Student: The target is a penicillin-binding protein from Providencia.

Target sequence: MKITITISDGTVPAKSYDAFTDELRARVLEVYPGSDLYIIHDSGATTFETSGFHNDKEVHIVLHELVEDVLHHGHWSN

Starting minibinder: NDEEEEEEEERMMRAFLVRLRDFLQDVLEFLRRVRSGSVSEEERERMLRRLRVRFRILMEMFKNYLERRFQQ

Co-folded model of the target and the binder:
């Protein structure tokens, strides 16, 4: 199972990229243990790519909600 | 092997239970705030939406645990 999350550069201040990425990685692997997880920060839009899951659409919904929860309620800031 | 899979299943159940406890604490806090009358309807709706999101994530964790423990 492979997960690629692309985070738009404007979503998180650059100084917080590592902390945000670390928290997001822990949260995603808690839900989907054993997945090959790639988190990329890029100038484009935020996207989710998955392969190997039974229902990719359901996984994308959960991933979107995880990103939003970490972004708004995570401990990574500053 | 069977021991490694049992350890992974135990880690998954333990993670789920930690998140479930956190969720239930949030529900209790929500109920306290609503009962006190200090929460606007807009705030109440925001809190409910977040609880719904957290519940969905919990259910996905539990589903993945069940699939691994009971196969398929």
């Amino acid at each position: 199972m492979k997960i690629t999350i692309t985070i738009s550069d404007g979503t998180v201040p650059a100084k917080s990229y590592d902390a945000f990425t670390d928290e997001l990685r822990a949260r995603v692997l808690e839900v989907y243990p054993g997945s090959d997880l790639y988190i990329i920060h890029d100038s484009g839009a935020t996207t989710f790519e998955t392969s190997g899951f039974h229902n990719d659409k359901e996984v994308h919904i959960v991933l979107h909600e995880l990103v939003e929860d970490v972004l708004h309620h995570g401990h990574w800031s500053n | 092997n069977d021991e490694e899979e049992e350890e992974e299943e135990e880690r998954m159940m333990r993670a789920f239970l930690v998140r479930l406890r956190d969720f239930l604490q949030d529900v209790l806090e929500f109920l306290r705030r609503v009962r006190s009358g200090s929460v606007s309807e807009e705030e109440r709706e925001r809190m409910l939406r977040r609880l719904r999101v957290r519940f969905r994530i919990l259910m996905e964790m539990f589903k993945n645990y069940l699939e691994r423990r009971f196969q398929q």

All structures and binding changes here are computed predictions, not measurements.

Is the R19M/R50V mutant predicted to bind more tightly or more loosely than the starting sequence?

Tutor: Far more loosely. Binder R19 normally forms a salt bridge with target E30, while binder R50 pairs with target D69 and hydrogen-bonds to H73. Neither hydrophobic replacement can do this, which may explain the loss, though the mutant cannot be placed reliably.

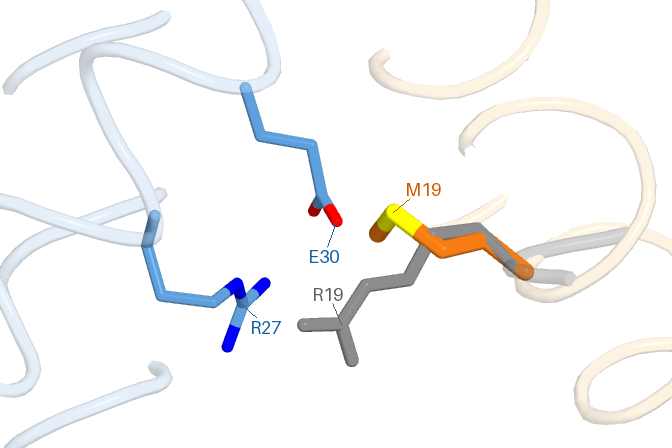
R19M overlaid on the parent's pose near target R27 and E30, with the old side chain gray, the new one orange and target residues blue. Only one of the repeated predictions is pictured each time, with dashes for its possible hydrogen bonds; the text counts only contacts that most of the models share.

Student: Would R56G/I57V be worth keeping?

Tutor: No, predicted binding falls sharply. Binder R56 lies against target I61 and forms a salt bridge with E65; binder I57 touches target E65 and L66. The new pose is uncertain, but both side chains shrink, and glycine may also destabilize the helix.

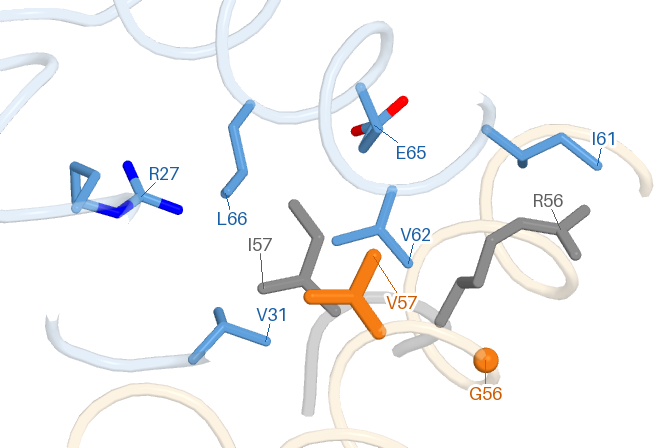
R56G/I57V with target R27, V31, I61, V62, E65 and L66.

Student: Would A15E/R19K/M61R be expected to raise or lower binding?

Tutor: Lower it greatly. Binder A15, R19 and M61 all contact target E30, and M61 also meets target V31. No dependable pose emerges, so I can only infer that an acid beside E30, or a charge against greasy V31, fits poorly.

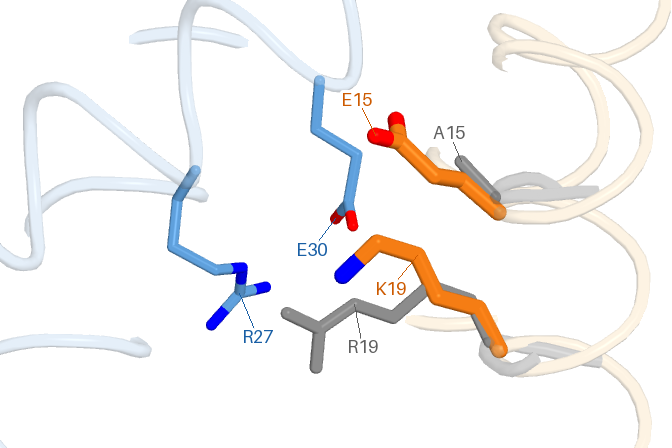
A15E/R19K overlaid on the parent's pose near target R27 and E30.

Student: Does E8M/V53A bring stronger binding?

Tutor: Yes, much stronger in the prediction, and this becomes the parent sequence. Binder E8 only grazes target P33, whereas methionine settles against it, plausibly a better partner for the nonpolar ring. Binder A53 keeps valine's contact with target E65, although binder R56 stops packing there. Neither mutation is tested alone.

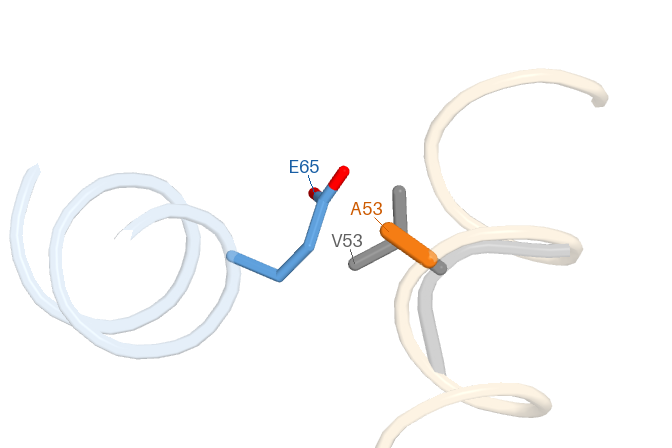
V53A beside target E65.

Student: Is A53V/R54L a tighter or looser binder than this parent sequence?

Tutor: Neither; predicted affinity is similar, so it is not kept. Position 53 still touches target E65. Leucine gives up binder R54's salt bridge to target D69, but binder R50 engages target D69 and H73, and binder R56 rests against E65 again, perhaps compensating.

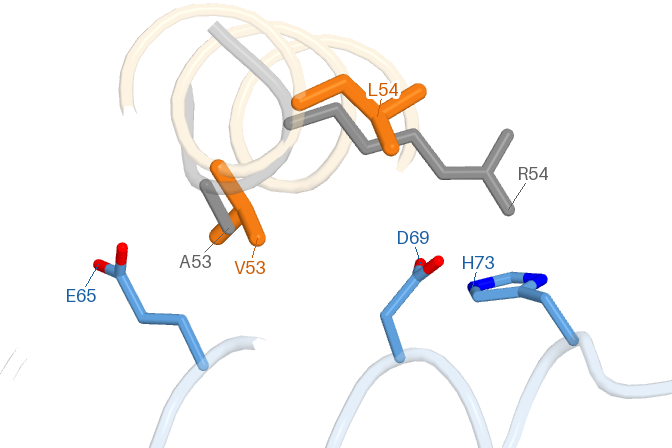
A53V/R54L with target E65, D69 and H73.

Student: Is E9I/R54L/E60V worth adopting?

Tutor: Yes, modelled binding improves, making this the parent sequence. Binder V60 loses glutamate's hydrogen bond to target Y32 and contact with V31, but sits against Y32, E58 and V62. Removing an acid near E58 may help. Binder L54 only brushes target R27 and D69, while binder R50 and R56 make the same gains as in the previous mutant. Position 9 has no lasting contact either way. E60V is a plausible cause, but is not isolated.

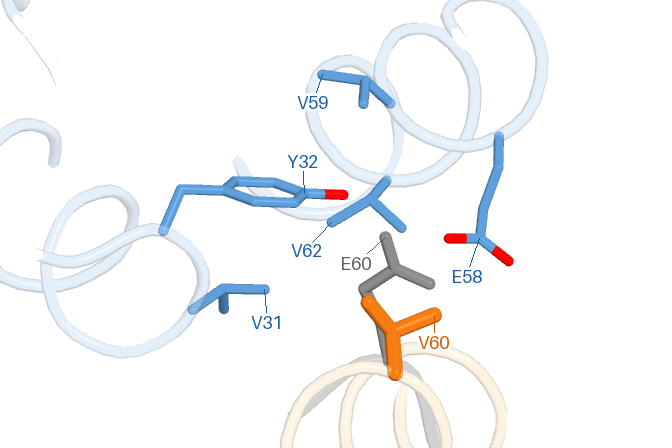
E60V among target V31, Y32, E58, V59 and V62.

Student: Should D2E/A15I/E45R raise or lower binding?

Tutor: Neither, by prediction, so the parent sequence stays. Binder positions 2 and 45 remain outside the interface, and I15 touches target E30 as alanine does.

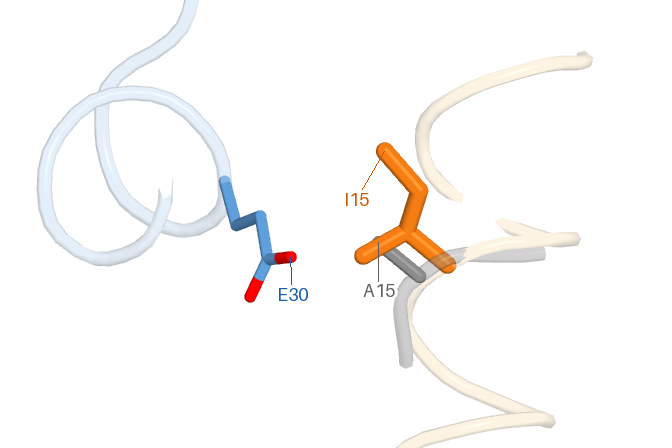
A15I beside target E30.

Student: Does M8N/R19Y/R56K strengthen binding?

Tutor: No, computed binding weakens greatly. Binder N8 loses the contact with target P33. Binder Y19 hydrogen-bonds to target R27 and E30 but gives up the salt bridge, and binder K56 keeps target I61 while losing E65. Any of these losses could contribute.

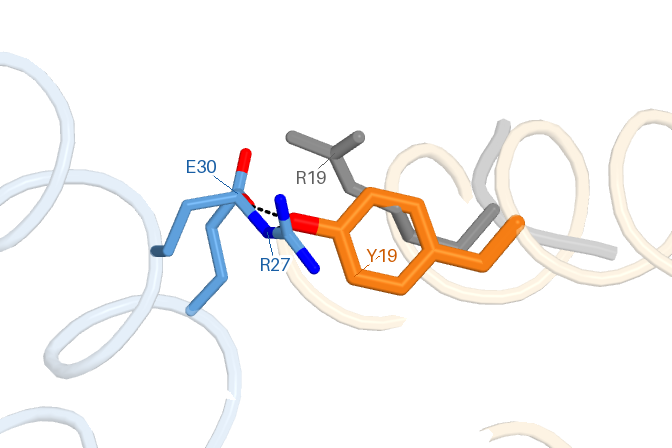
R19Y with target R27 and E30.

Student: Is R19E/R50K/A53K tighter or looser?

Tutor: Much looser, as modelled. Binder E19 faces target E30 with like charge where there was a salt bridge. Binder K50 loses target D69 and scarcely reaches H73. Binder K53 still touches target E65, but binder I57 no longer does. The two lost charge pairs probably matter.

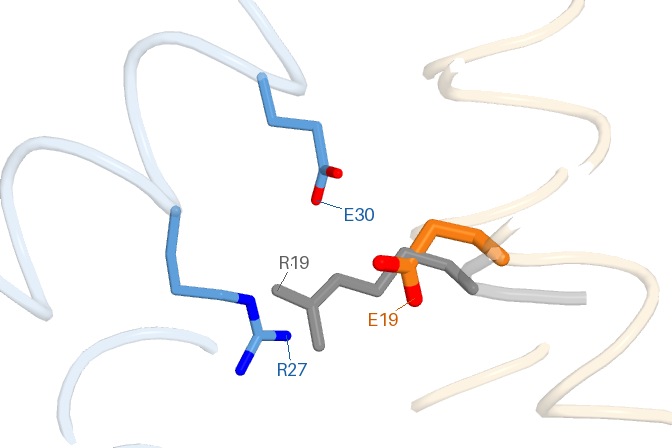
R19E with target R27 and E30.

Student: Would V18M/S36N be worth keeping?

Tutor: Not especially; predicted binding hardly moves. Neither original residue holds the target, and afterwards binder M18 merely skims target E30.

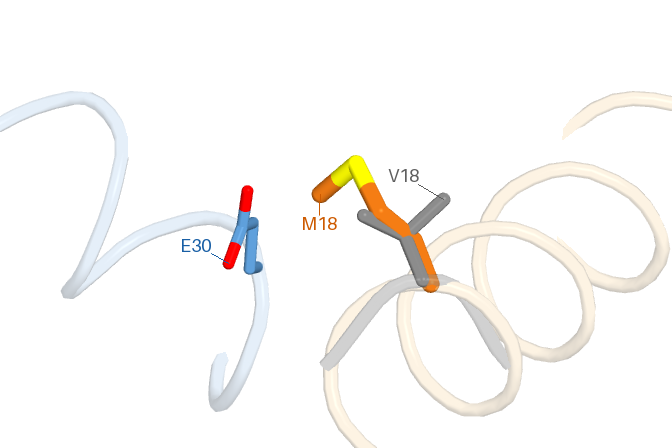
V18M near target E30.

Student: Would you expect R50Y/A53V to raise or lower binding?

Tutor: Lower it, the prediction says. Binder Y50 hydrogen-bonds to target D69 and H73 and lies against both, yet lacks arginine's salt bridge. Binder V53 still meets target E65, while binder R56 loses its packing there. Charge at position 50 may matter more than added contact.

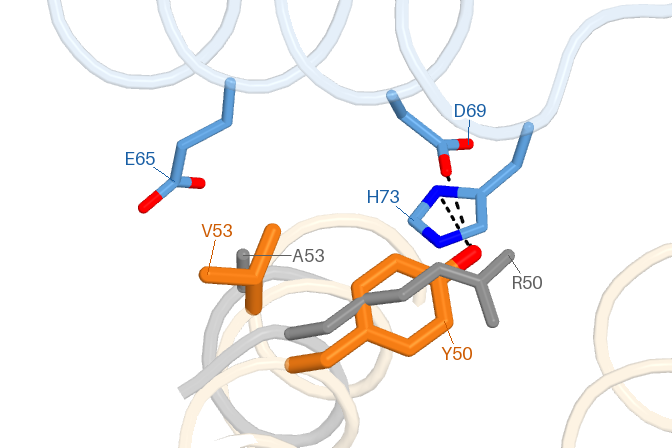
R50Y/A53V with target E65, D69 and H73.

Student: Does A15E/R50Y/L54F give stronger binding?

Tutor: No, it is predicted to be far weaker. Binder E15 puts an acid against target E30, where alanine was neutral. Binder Y50 leaves target D69 and H73 for W76, which binder M47 also touches, and binder F54 loses leucine's faint contacts. Repulsion and the missing salt bridge are likely costs.

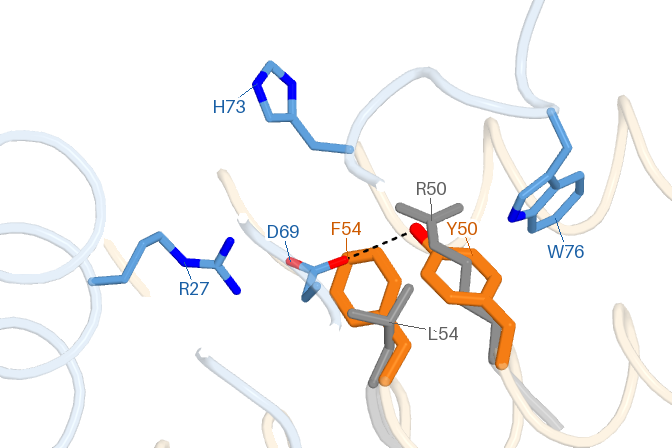
R50Y/L54F with target R27, D69, H73 and W76.

Student: Does A53R/I57H/R68I bind more tightly or more loosely?

Tutor: More loosely, in the model. Binder R53 still touches target E65. Binder H57 retains target E65 and L66, adding V62 and a hydrogen bond to E65. Binder V60 trades target V62 for V31, and binder I68 loses a glancing contact with target P33. These contacts do not clearly explain the decline.

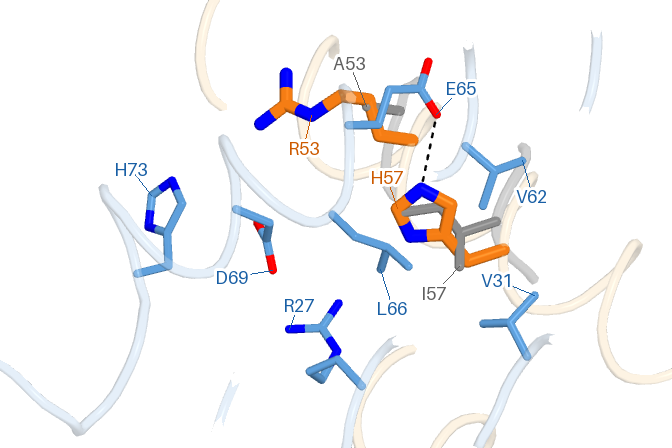
A53R/I57H with target residues including V62, E65, L66 and D69.

Student: Is there a case for keeping N1S/D22E/Q71A?

Tutor: Not for binding, which is predicted to stay about level. None of these binder positions engages the target steadily, before or after.

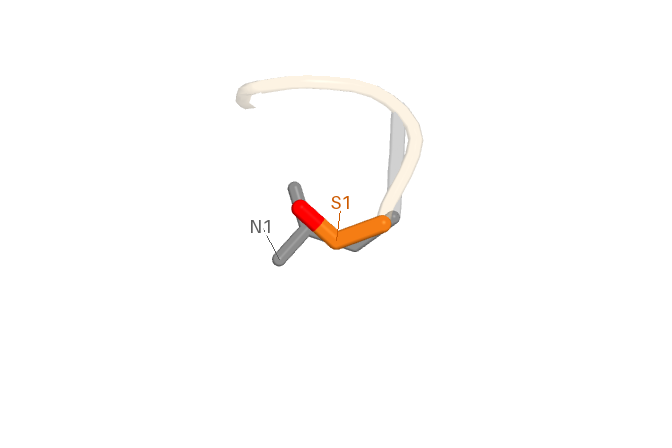
N1S, with no target residue close enough to draw.

Student: Is E5R/L28A likely to raise or lower binding?

Tutor: Neither; expected binding is about the same. Both binder positions stay off the interface. Binder R68 gains a hydrogen bond to the backbone of target P33, without evident benefit.

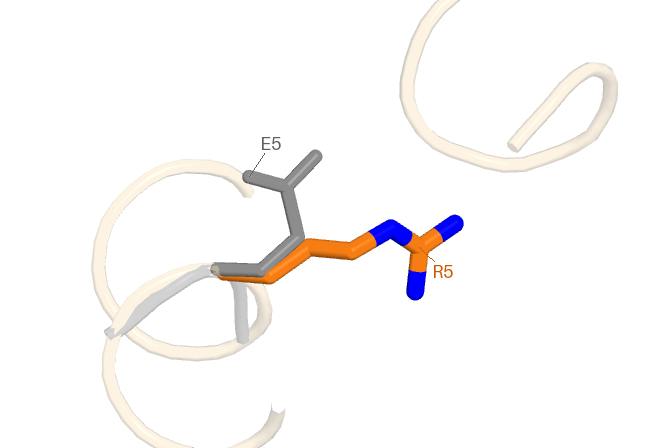
E5R, with no target residue near enough to show.

Student: Does S36N/M59A/R68A improve binding?

Tutor: No, it roughly matches the parent sequence in the prediction. Binder positions 36 and 59 have no lasting target contact, and binder R68's light touch on target P33 appears dispensable.

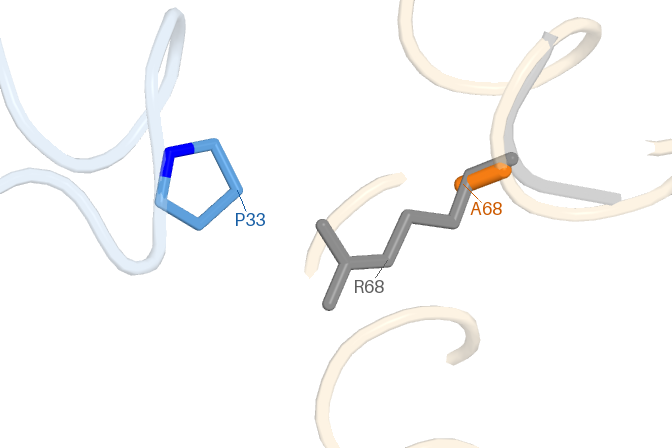
R68A near target P33.

Student: Is A15I/L28A a tighter or looser binder?

Tutor: Neither; computed affinity is similar. Binder I15 keeps the contact with target E30, position 28 stays clear, and binder R19 stops leaning on target R27. Again, isoleucine seems tolerated at 15.

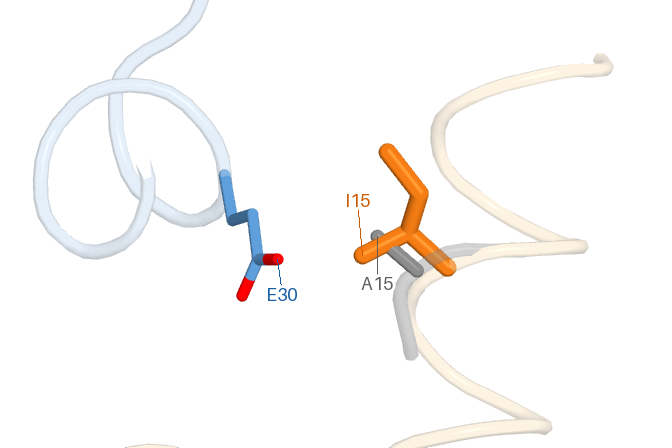
A15I next to target E30.

Student: Would R19K/R56L be worth adopting?

Tutor: No, predicted binding drops steeply. Binder K19 keeps the salt bridge to target E30 and stays near positive R27, but no longer packs against it. Binder L56 retains target I61 and loses E65 entirely. That lost salt bridge is a reasonable suspect, although R19K may share the blame.

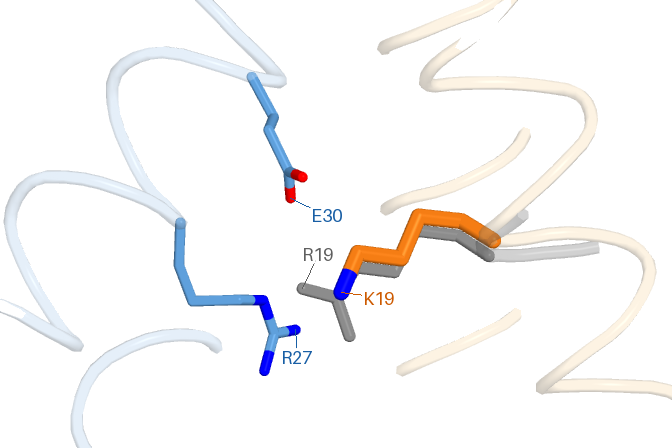
R19K with target R27 and E30.

Student: Which design comes out best overall?

Tutor: The one carrying E8M/E9I/V53A/R54L/E60V. It is predicted to bind far better than the start, with a confidently modelled interface.

Final sequence: NDEEEEEMIERMMRAFLVRLRDFLQDVLEFLRRVRSGSVSEEERERMLRRLRALFRILMVMFKNYLERRFQQ

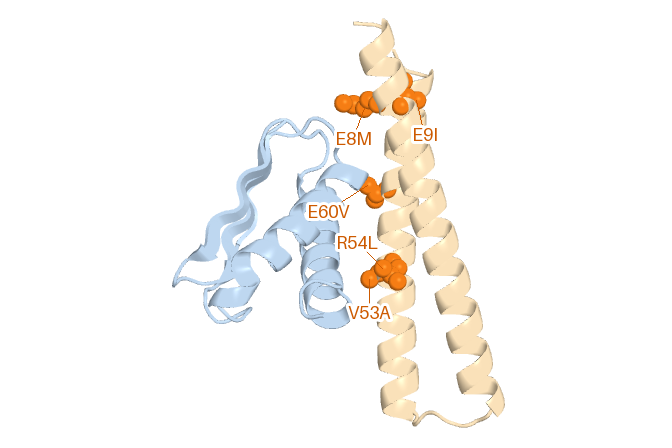
The final complex, with the target pale blue, the binder pale orange and side chains that differ from the start as orange spheres.

Student: What does this target want from a binder?

Tutor: The predictions favor arginines facing its acids: binder R19, R50 and R56 pair with target E30, D69 and E65, respectively. Every mutant replacing one fares worse, even with lysine, though always alongside other mutations. Binder K63 adds a salt bridge to target E58, and binder N64 hydrogen-bonds to the backbone of target V31.

They also favor nonpolar side chains on its hydrophobic patches: binder M8 and M12 on target P33, binder M61 on target V31, binder V60 on target Y32 and V62, and binder I57 on target L66. Alanine suffices at binder positions 15 and 53.

The predictions argue against acids at binder positions 15 and 19, facing target E30, and more tentatively against polar replacements at 8, 57 and 61. Mutations confined to positions away from the interface make little predicted difference.